# Nanobody replacements against an HTH araC/xylS-type domain

The target was an HTH araC/xylS-type domain-containing protein from Hyphomicrobiales.

Target sequence: MSLRSFTRHFKKKTGTTFTQRLLNHRLAAAQRLLETSSCSIEQVADLAGFGSTVSLRQHFTRAFSISPASYRRQFKSSPISEAA

Starting nanobody, numbered sequentially along the chain: QVQLVESGGGLVQAGGSLRLSCAASGFTTNVWRMEWYRQAPGKEREGLAWISSSGHGTRYADSVKGRFTISRDNAKNTVYLQMNSLKPEDTAVYYCNVRRFISDSTVKNYWGQGTQVTVSA

A model of the two together, with the target as the first chain:
């Protein structure tokens, strides 16, 4: 079975491609690292499986409309106090 | 339209437990942070807990740490506050707040209408 044939079959059964599912897992891993660790953005890219900070930034910003650095900043506030 | 609906409040005896829910609808992305607040009559509103978009980051106010647990189910767009070992001083209206990240520079806040929790001695 070719990669293209596998991808079509997988999409038909799951509603998304294998490649897209892998990307989603990598994005989720990046989110967790940004939320719960002090790893540098370079370390986040490596540990989440993006291979580079450019790749992480491109995919992350496309998916979430916010950069990895800004994302982390939104979750480091202490104490719990902000209201609009 | 974004809507937040709190539920699970009520009357409970000291030492008891309650679980509050905040159901969120109308969001088109999963990039939002959820916080629980409470306000007792004559007091300032107090932040209690927050949970990150993935559910893995949490933070608690000292007054509730060890007794309250925040969690979320992203498939249901719902956030929970499990409140154990309740004390009369926990009596308040409890509110959920959602921070939705639109862009690096734009954040919107949404509030529920609140649910009453009353803890009797």
């Amino acid at each position: 079975m070719s990669l293209r044939s596998f991808t079509r079959h997988f999409k038909k059964k799951t509603g998304t491609t294998f490649t897209q599912r892998l990307l989603n897992h990598r994005l989720a891993a990046a989110q967790r690292l940004l939320e719960t660790s002090s790893c540098s953005i370079e370390q986040v890219a490596d540990l989440a499986g993006f291979g580079s900070t450019v790749s992480l930034r491109q995919h992350f910003t496309r998916a979430f409309s916010i950069s990895p650095a800004s994302y982390r900043r939104q979750f480091k506030s202490s104490p719990i106090s902000e209201a609009a | 339209q974004v809507q937040l609906v709190e539920s699970g409040g009520g009357l409970v005896q000291a030492g008891g437990s309650l679980r509050l829910s905040c159901a969120a609808s109308g969001f088109t992305t999963n990039v939002w942070r959820m916080e629980w607040y409470r306000q007792a009559p004559g007091k300032e509103r107090e932040g209690l807990a927050w949970i990150s978009s993935s559910g893995h980051g949490t933070r608690y106010a000292d007054s509730v740490k060890g007794r309250f647990t925040i969690s979320r189910d992203n498939a249901k767009n719902t956030v929970y506050l499990q409140m154990n070992s309740l004390k009369p001083e926990d009596t308040a209206v409890y509110y959920c707040n959602v921070r939705r990240f639109i862009s690096d520079s734009t954040v919107k806040n949404y509030w529920g209408q609140g649910t009453q929790v009353t803890v009797s001695a």

All structures and binding outcomes here are computer predictions, not measurements.

## CDR2 and CDR3 around target E35 and F75

The first candidate carried S to G at position 52 in CDR2 and I to R at position 102 in CDR3. It was predicted to bind more tightly than the starting design. Binder S52 had hydrogen-bonded to target E35 and rested against E35 and F75, whereas glycine only grazed them. R102, like the isoleucine before it, made little contact.

The pose shifted, however. The backbone of binder S53 gained a hydrogen bond to target E35, and binder R33 gained one to the backbone of target F75. Binder W50 moved from target F75 and I80 to P79, while binder D104 lost its bond to the target S67 backbone. Removing a side chain may have let CDR2 settle differently, although neither replacement was tested alone. This candidate became the template, the design on which further replacements were made.

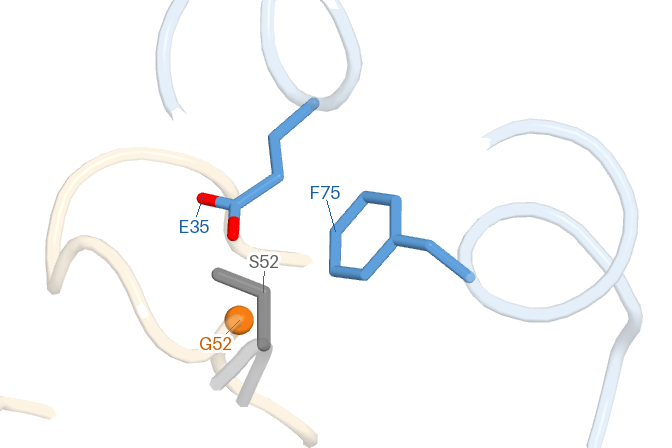
S to G at position 52 beside target E35 and F75, with the old side chain in gray, the new one in orange and target residues in blue. Throughout, dashed lines are the polar contacts of just the one model drawn; a bond that most other predictions lack is treated as absent in the text.

Next came G to D at position 52 with S to H at position 53. Predicted binding was much weaker, and the binder could not be placed reliably. Aspartate would bring a negative charge close to target E35, and histidine might disturb the backbone hydrogen bond from binder S53 to that glutamate. The template was kept.

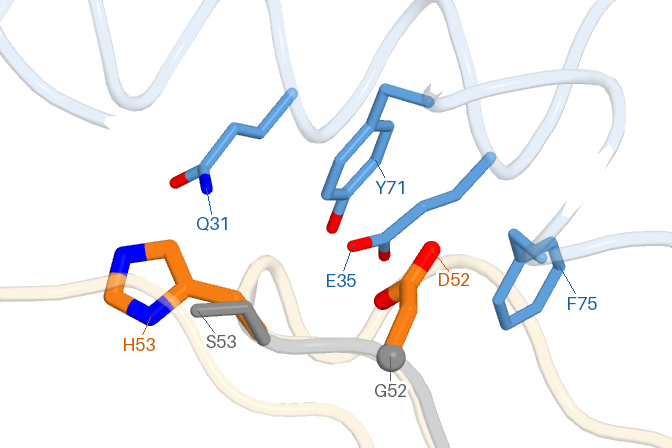
S to H at position 53 and G to D at position 52, laid onto the earlier pose, with target Q31, E35, Y71 and F75.

Replacing S with N at position 103 in CDR3 left predicted binding essentially unchanged. Serine had brushed target S65, and asparagine also came near I66, S67 and S70 without engaging them firmly. Binder W50 gained contacts with target F75, to no evident benefit. The replacement was not carried forward.

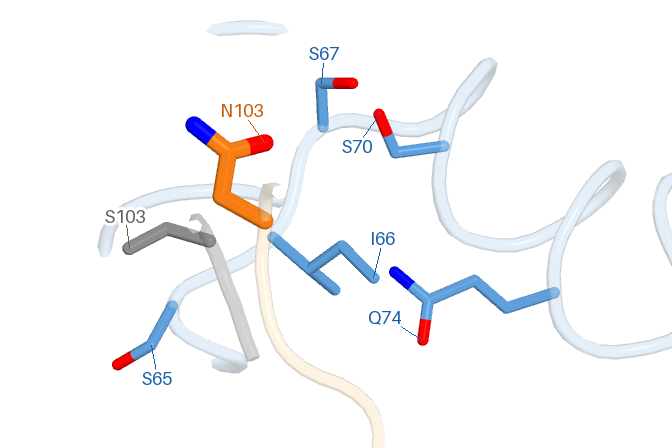
S to N at position 103, with target S65, I66, S67, S70 and Q74.

A candidate with G to V at position 55 and F to L at position 101 was predicted to bind far more weakly. It yielded no dependable pose. In the template, binder G55 lay lightly against target E35, and binder F101 nestled against target Y71, Q74 and F75. Valine may have strained the CDR2 loop, or leucine may have fitted that aromatic patch poorly. Both were dropped.

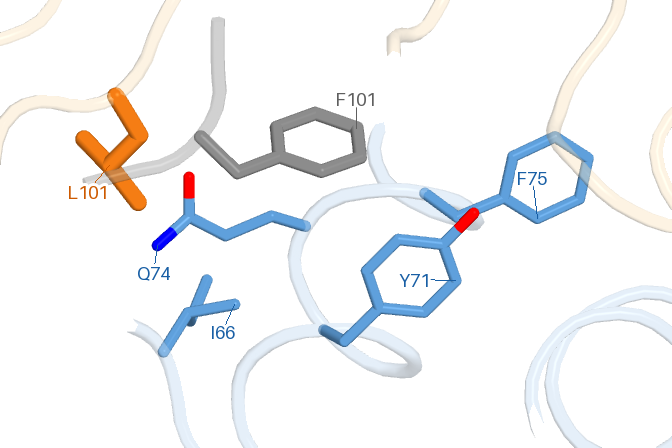
F to L at position 101, laid onto the earlier pose, with target I66, Y71, Q74 and F75.

With W to I at position 50 and S to W at position 54, both in CDR2, the candidate was predicted to bind more weakly. Its placement was uncertain. Binder W50 had leaned on target P79. Binder S54 had sat against target Q31 and R32 and hydrogen-bonded to E35 through both backbone and side chain. Tryptophan is much bulkier and lacks serine's hydroxyl, while isoleucine offers proline no flat ring to lie on. The template stood.

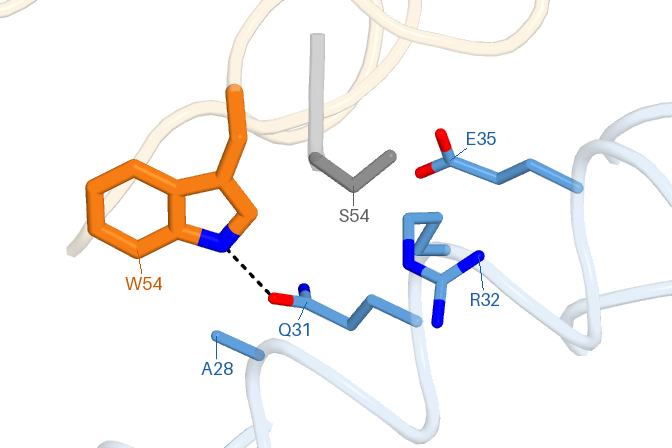
S to W at position 54, with target A28, Q31, R32 and E35.

S to L at position 54 was then paired with F to L at position 101. Much weaker binding was predicted, again without a settled pose. Leucine cannot supply the side-chain hydrogen bond from binder S54 to target E35, and binder position 101 lost its ring beside target Y71 and F75. Both replacements of S54 suggested a need for a small polar residue, but neither came alone. This pair was discarded too.

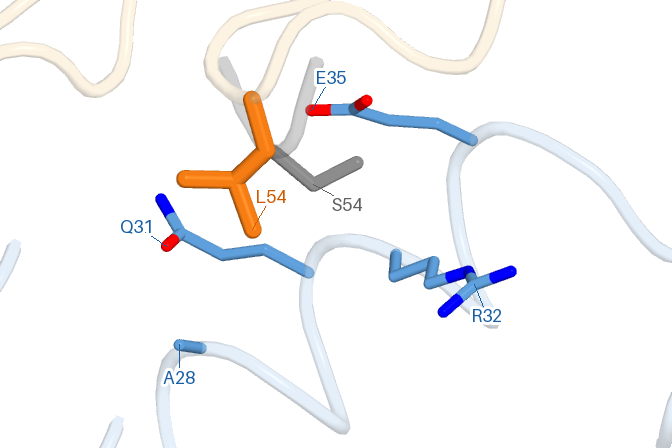
S to L at position 54, with target A28, Q31, R32 and E35.

## CDR3 and the target's C-terminal loop

The candidate with N to F at position 109 in CDR3 was predicted to bind more tightly. Asparagine had only skimmed target E82, whereas phenylalanine packed against target I80. Binder W50 and R59 also gained contacts with target F75. As the sole replacement, F109 could take the credit, probably because its ring covered a hydrophobic side chain that asparagine was ill suited to bury. This became the template.

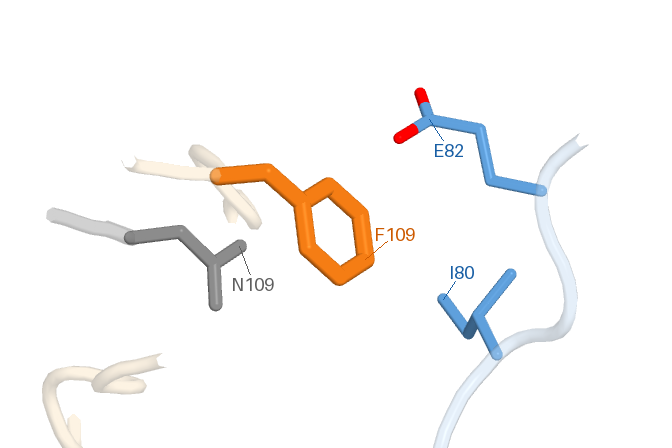
N to F at position 109, with target I80 and E82.

## The CDRs facing the target's helices

G to L at position 52, together with R to T at position 102, gave a candidate predicted to bind far more weakly. No convincing pose emerged. Leucine probably needed more room than binder G52 had beside target E35 and F75. Binder R102 had by then been hydrogen-bonding to target Q74 through its backbone, which threonine could in principle also do. Neither replacement was kept.

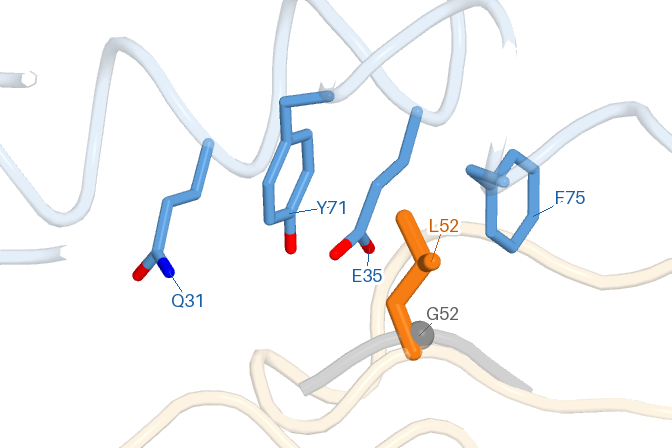
G to L at position 52, laid onto the earlier pose, with target Q31, E35, Y71 and F75.

Another candidate combined V to K at position 31 in CDR1 with S to R at position 105 in CDR3. Its predicted binding fell sharply, and its position on the target was unresolved. Binder V31 had made a hydrophobic contact with target F64, which a long, charged lysine may have spoiled. Binder S105 had no lasting contact to lose, though arginine could have altered its loop. The template was unchanged.

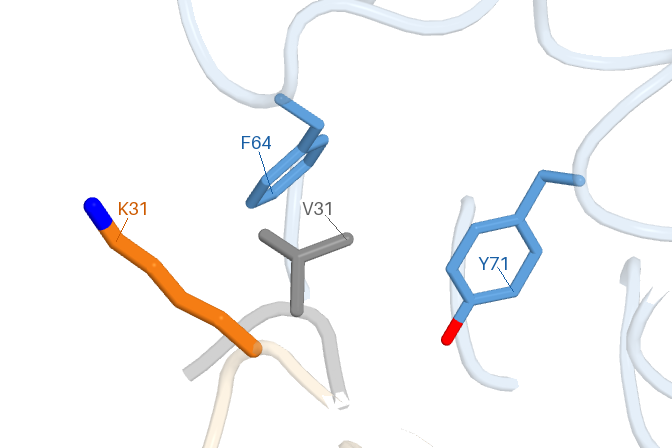
V to K at position 31, laid onto the earlier pose, with target F64 and Y71.

For I to V at position 51 with G to Y at position 52, the prediction was much weaker binding. There was no trustworthy pose to inspect. Both original residues had only grazed target F75, with G52 also near E35. Valine was a modest trim, so crowding by tyrosine seemed the likelier cause. The candidate was set aside.

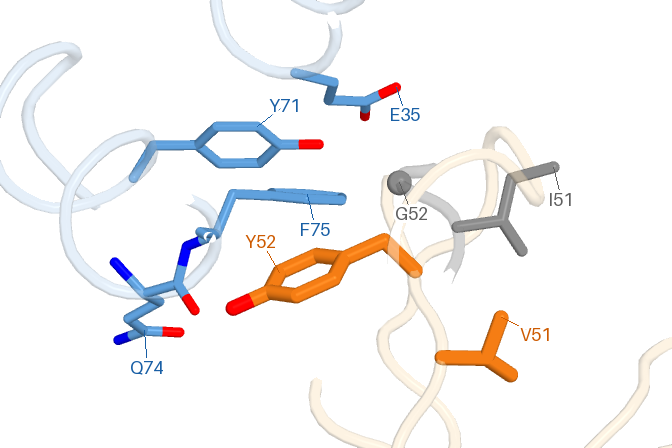
G to Y at position 52 and I to V at position 51, with target E35, Y71, Q74 and F75.

## Framework, CDR2 and CDR3 near target Y71 to P79

G to N at framework position 47 and F to M at position 101 made a candidate that was predicted to bind more tightly. Asparagine rested against target P79, which glycine had hardly reached. Methionine kept phenylalanine's contacts with target Y71 and Q74, though not with F75 in this pose. Binder R99 gained a hydrogen bond to the backbone of target S78, while binder W50 lost contact with that residue. An aromatic ring at position 101 was evidently dispensable, but the gain could not be assigned to either replacement. Both entered the template.

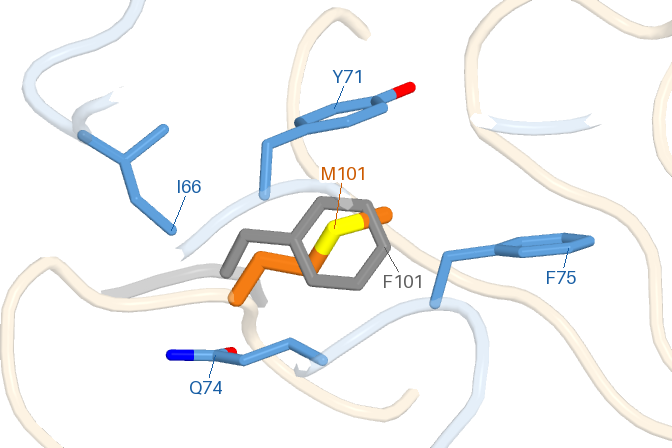
F to M at position 101, with target I66, Y71, Q74 and F75.

On its own, G to Q at position 52 was predicted to make binding far weaker. The binder no longer found a reliable pose, and glycine was retained. This candidate isolated the position: even a flexible side chain able to hydrogen-bond to target E35 was not accommodated. Taken with the aspartate, leucine and tyrosine candidates, it suggested that the space beside target E35 and F75 admitted little more than the original serine.

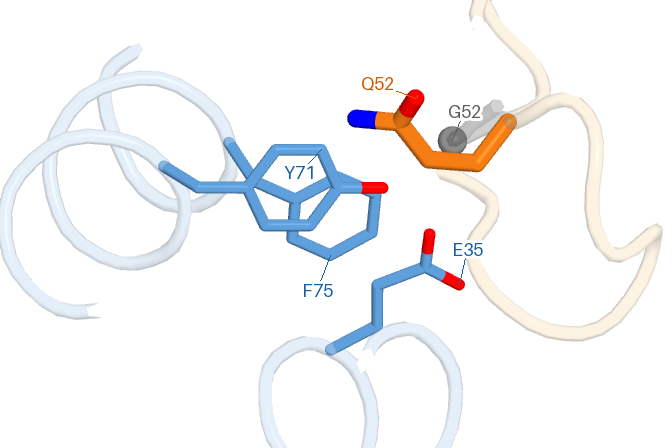
G to Q at position 52, with target E35, Y71 and F75.

M to I at position 101 with R to E at position 102 was predicted to bind much more weakly. Isoleucine touched target I66 and Q74 but lost methionine's contact with Y71. Glutamate gave up arginine's faint contacts with target I66 and Q74, and reversed the charge. Binder Y37 gained contact with target I80, which evidently did not compensate. The template remained in place.

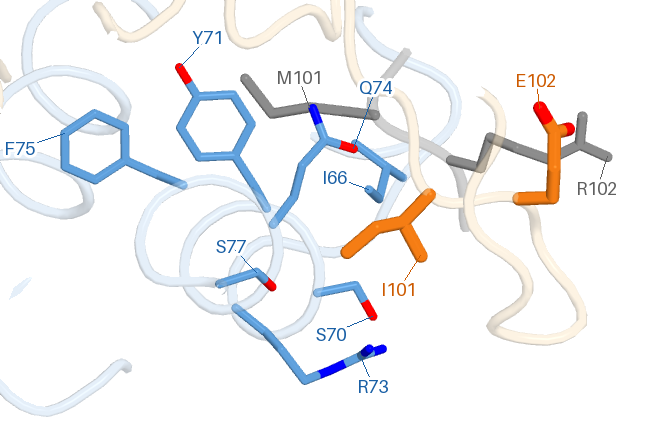
M to I at position 101 and R to E at position 102, with target I66, S70, Y71, R73, Q74, F75 and S77.

M to I at position 101 was also tried with N to G at position 47. Here too, far weaker binding was predicted. Glycine largely surrendered the contact with target P79, and isoleucine again traded target Y71 for I66, although binder S53 gained hydrogen bonds to target Q31 and Y71. Phenylalanine and methionine had both reached Y71, so the shorter, branched isoleucine, and perhaps leucine earlier, may have been the wrong shape. Neither had been tested alone. The template kept N47 and M101.

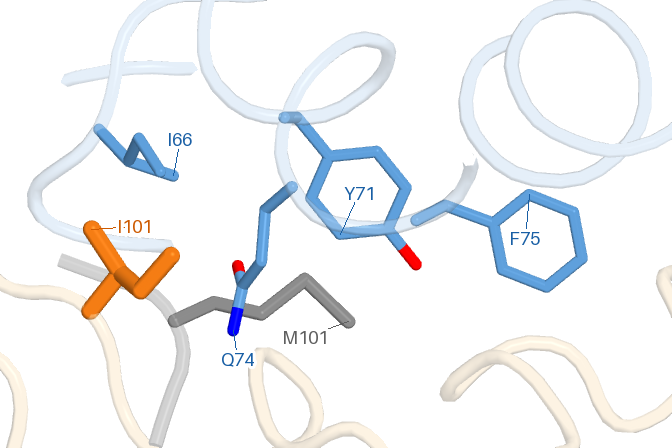
M to I at position 101, with target I66, Y71, Q74 and F75.

## CDR1 and CDR3 around the edges of the site

N to D at position 30 in CDR1 accompanied N to Q at position 97 in CDR3. This candidate was predicted to bind more tightly. Aspartate lost the contact that N30 had made with target F64. Glutamine, a methylene longer than the unengaged N97, reached the backbone of target I80 with a hydrogen bond, and binder Y37 and R99 closed in on I80 too. The contacts pointed to Q97 as the more plausible contributor, without proving it. The template took both replacements.

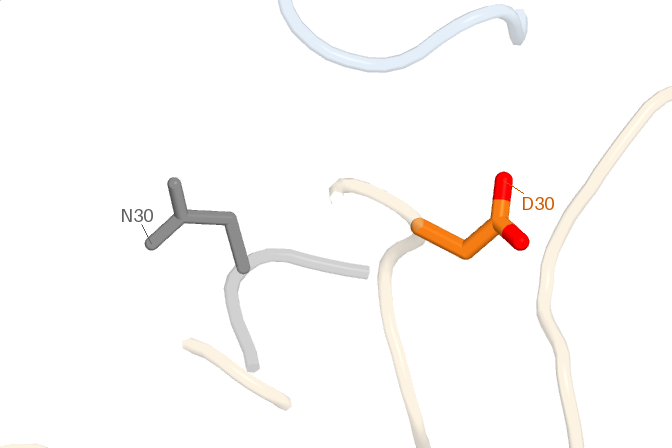
N to D at position 30, with the old binder laid onto the new pose and no target residue close enough to be drawn.

With D to H at position 104 in CDR3, the candidate was predicted to bind about as tightly as the template. In the starting design, binder D104 had hydrogen-bonded to target S67 and S70, but by now neither aspartate nor histidine made steady contact. That detachment probably explained the indifference, and D104 stayed.

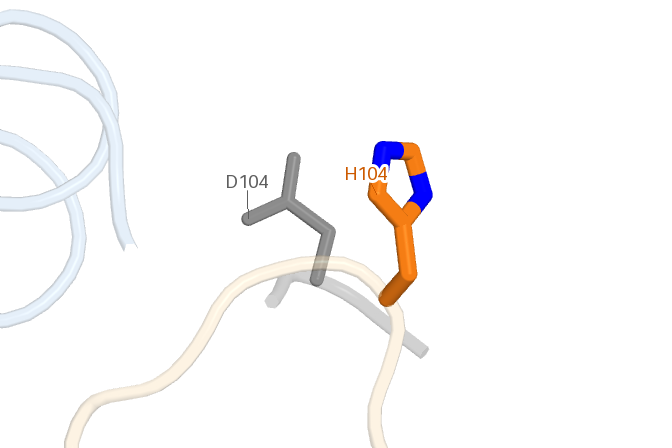
D to H at position 104, with the old binder laid onto the new pose and no target residue close enough to be drawn.

## What the predictions favored

The best design was the template carrying D30, N47, G52, Q97, M101, R102 and F109. It was predicted to bind far more tightly than the starting nanobody, with a confidently modelled interface.

Final sequence: QVQLVESGGGLVQAGGSLRLSCAASGFTTDVWRMEWYRQAPGKERENLAWIGSSGHGTRYADSVKGRFTISRDNAKNTVYLQMNSLKPEDTAVYYCQVRRMRSDSTVKFYWGQGTQVTVSA

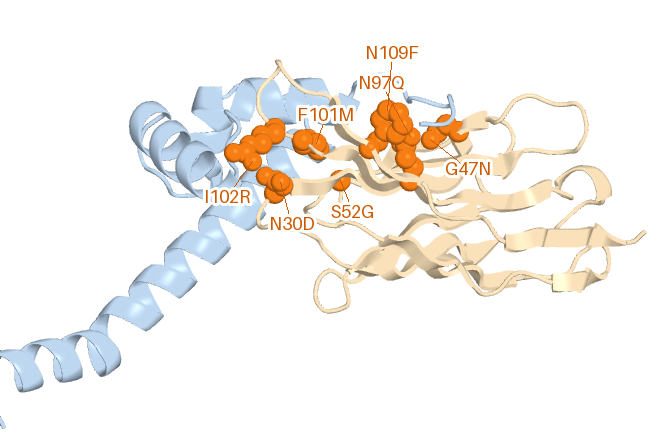
The whole final complex, with the target in pale blue, the binder in pale orange and side chains that differ from the start as orange spheres.

Around target E35, the predictions favored a compact CDR2: glycine at position 52, backbone hydrogen bonds from S53, S54 and G57, and the hydroxyl of S54. On the target's aromatic residues they favored hydrophobic partners, with binder V31 on F64, W50 on F75, and flexible M101 across Y71, Q74 and F75.

Along the target's C-terminal loop, they favored packing combined with hydrogen bonds to the backbone. Binder N47 and W50 met target P79, and aromatic F109 and Y37 covered I80. Binder R33, Y37, Q97, R99 and W111 bonded to the target backbone between Q74 and E82, though of these only position 97 was varied. Replacements at positions 103 and 104 made little difference.

The clearest thing to avoid was a side chain larger than serine at position 52. On the less certain evidence of paired replacements, the predictions also disfavored bulky hydrophobic residues at position 54, lysine at position 31, and leucine or isoleucine at position 101.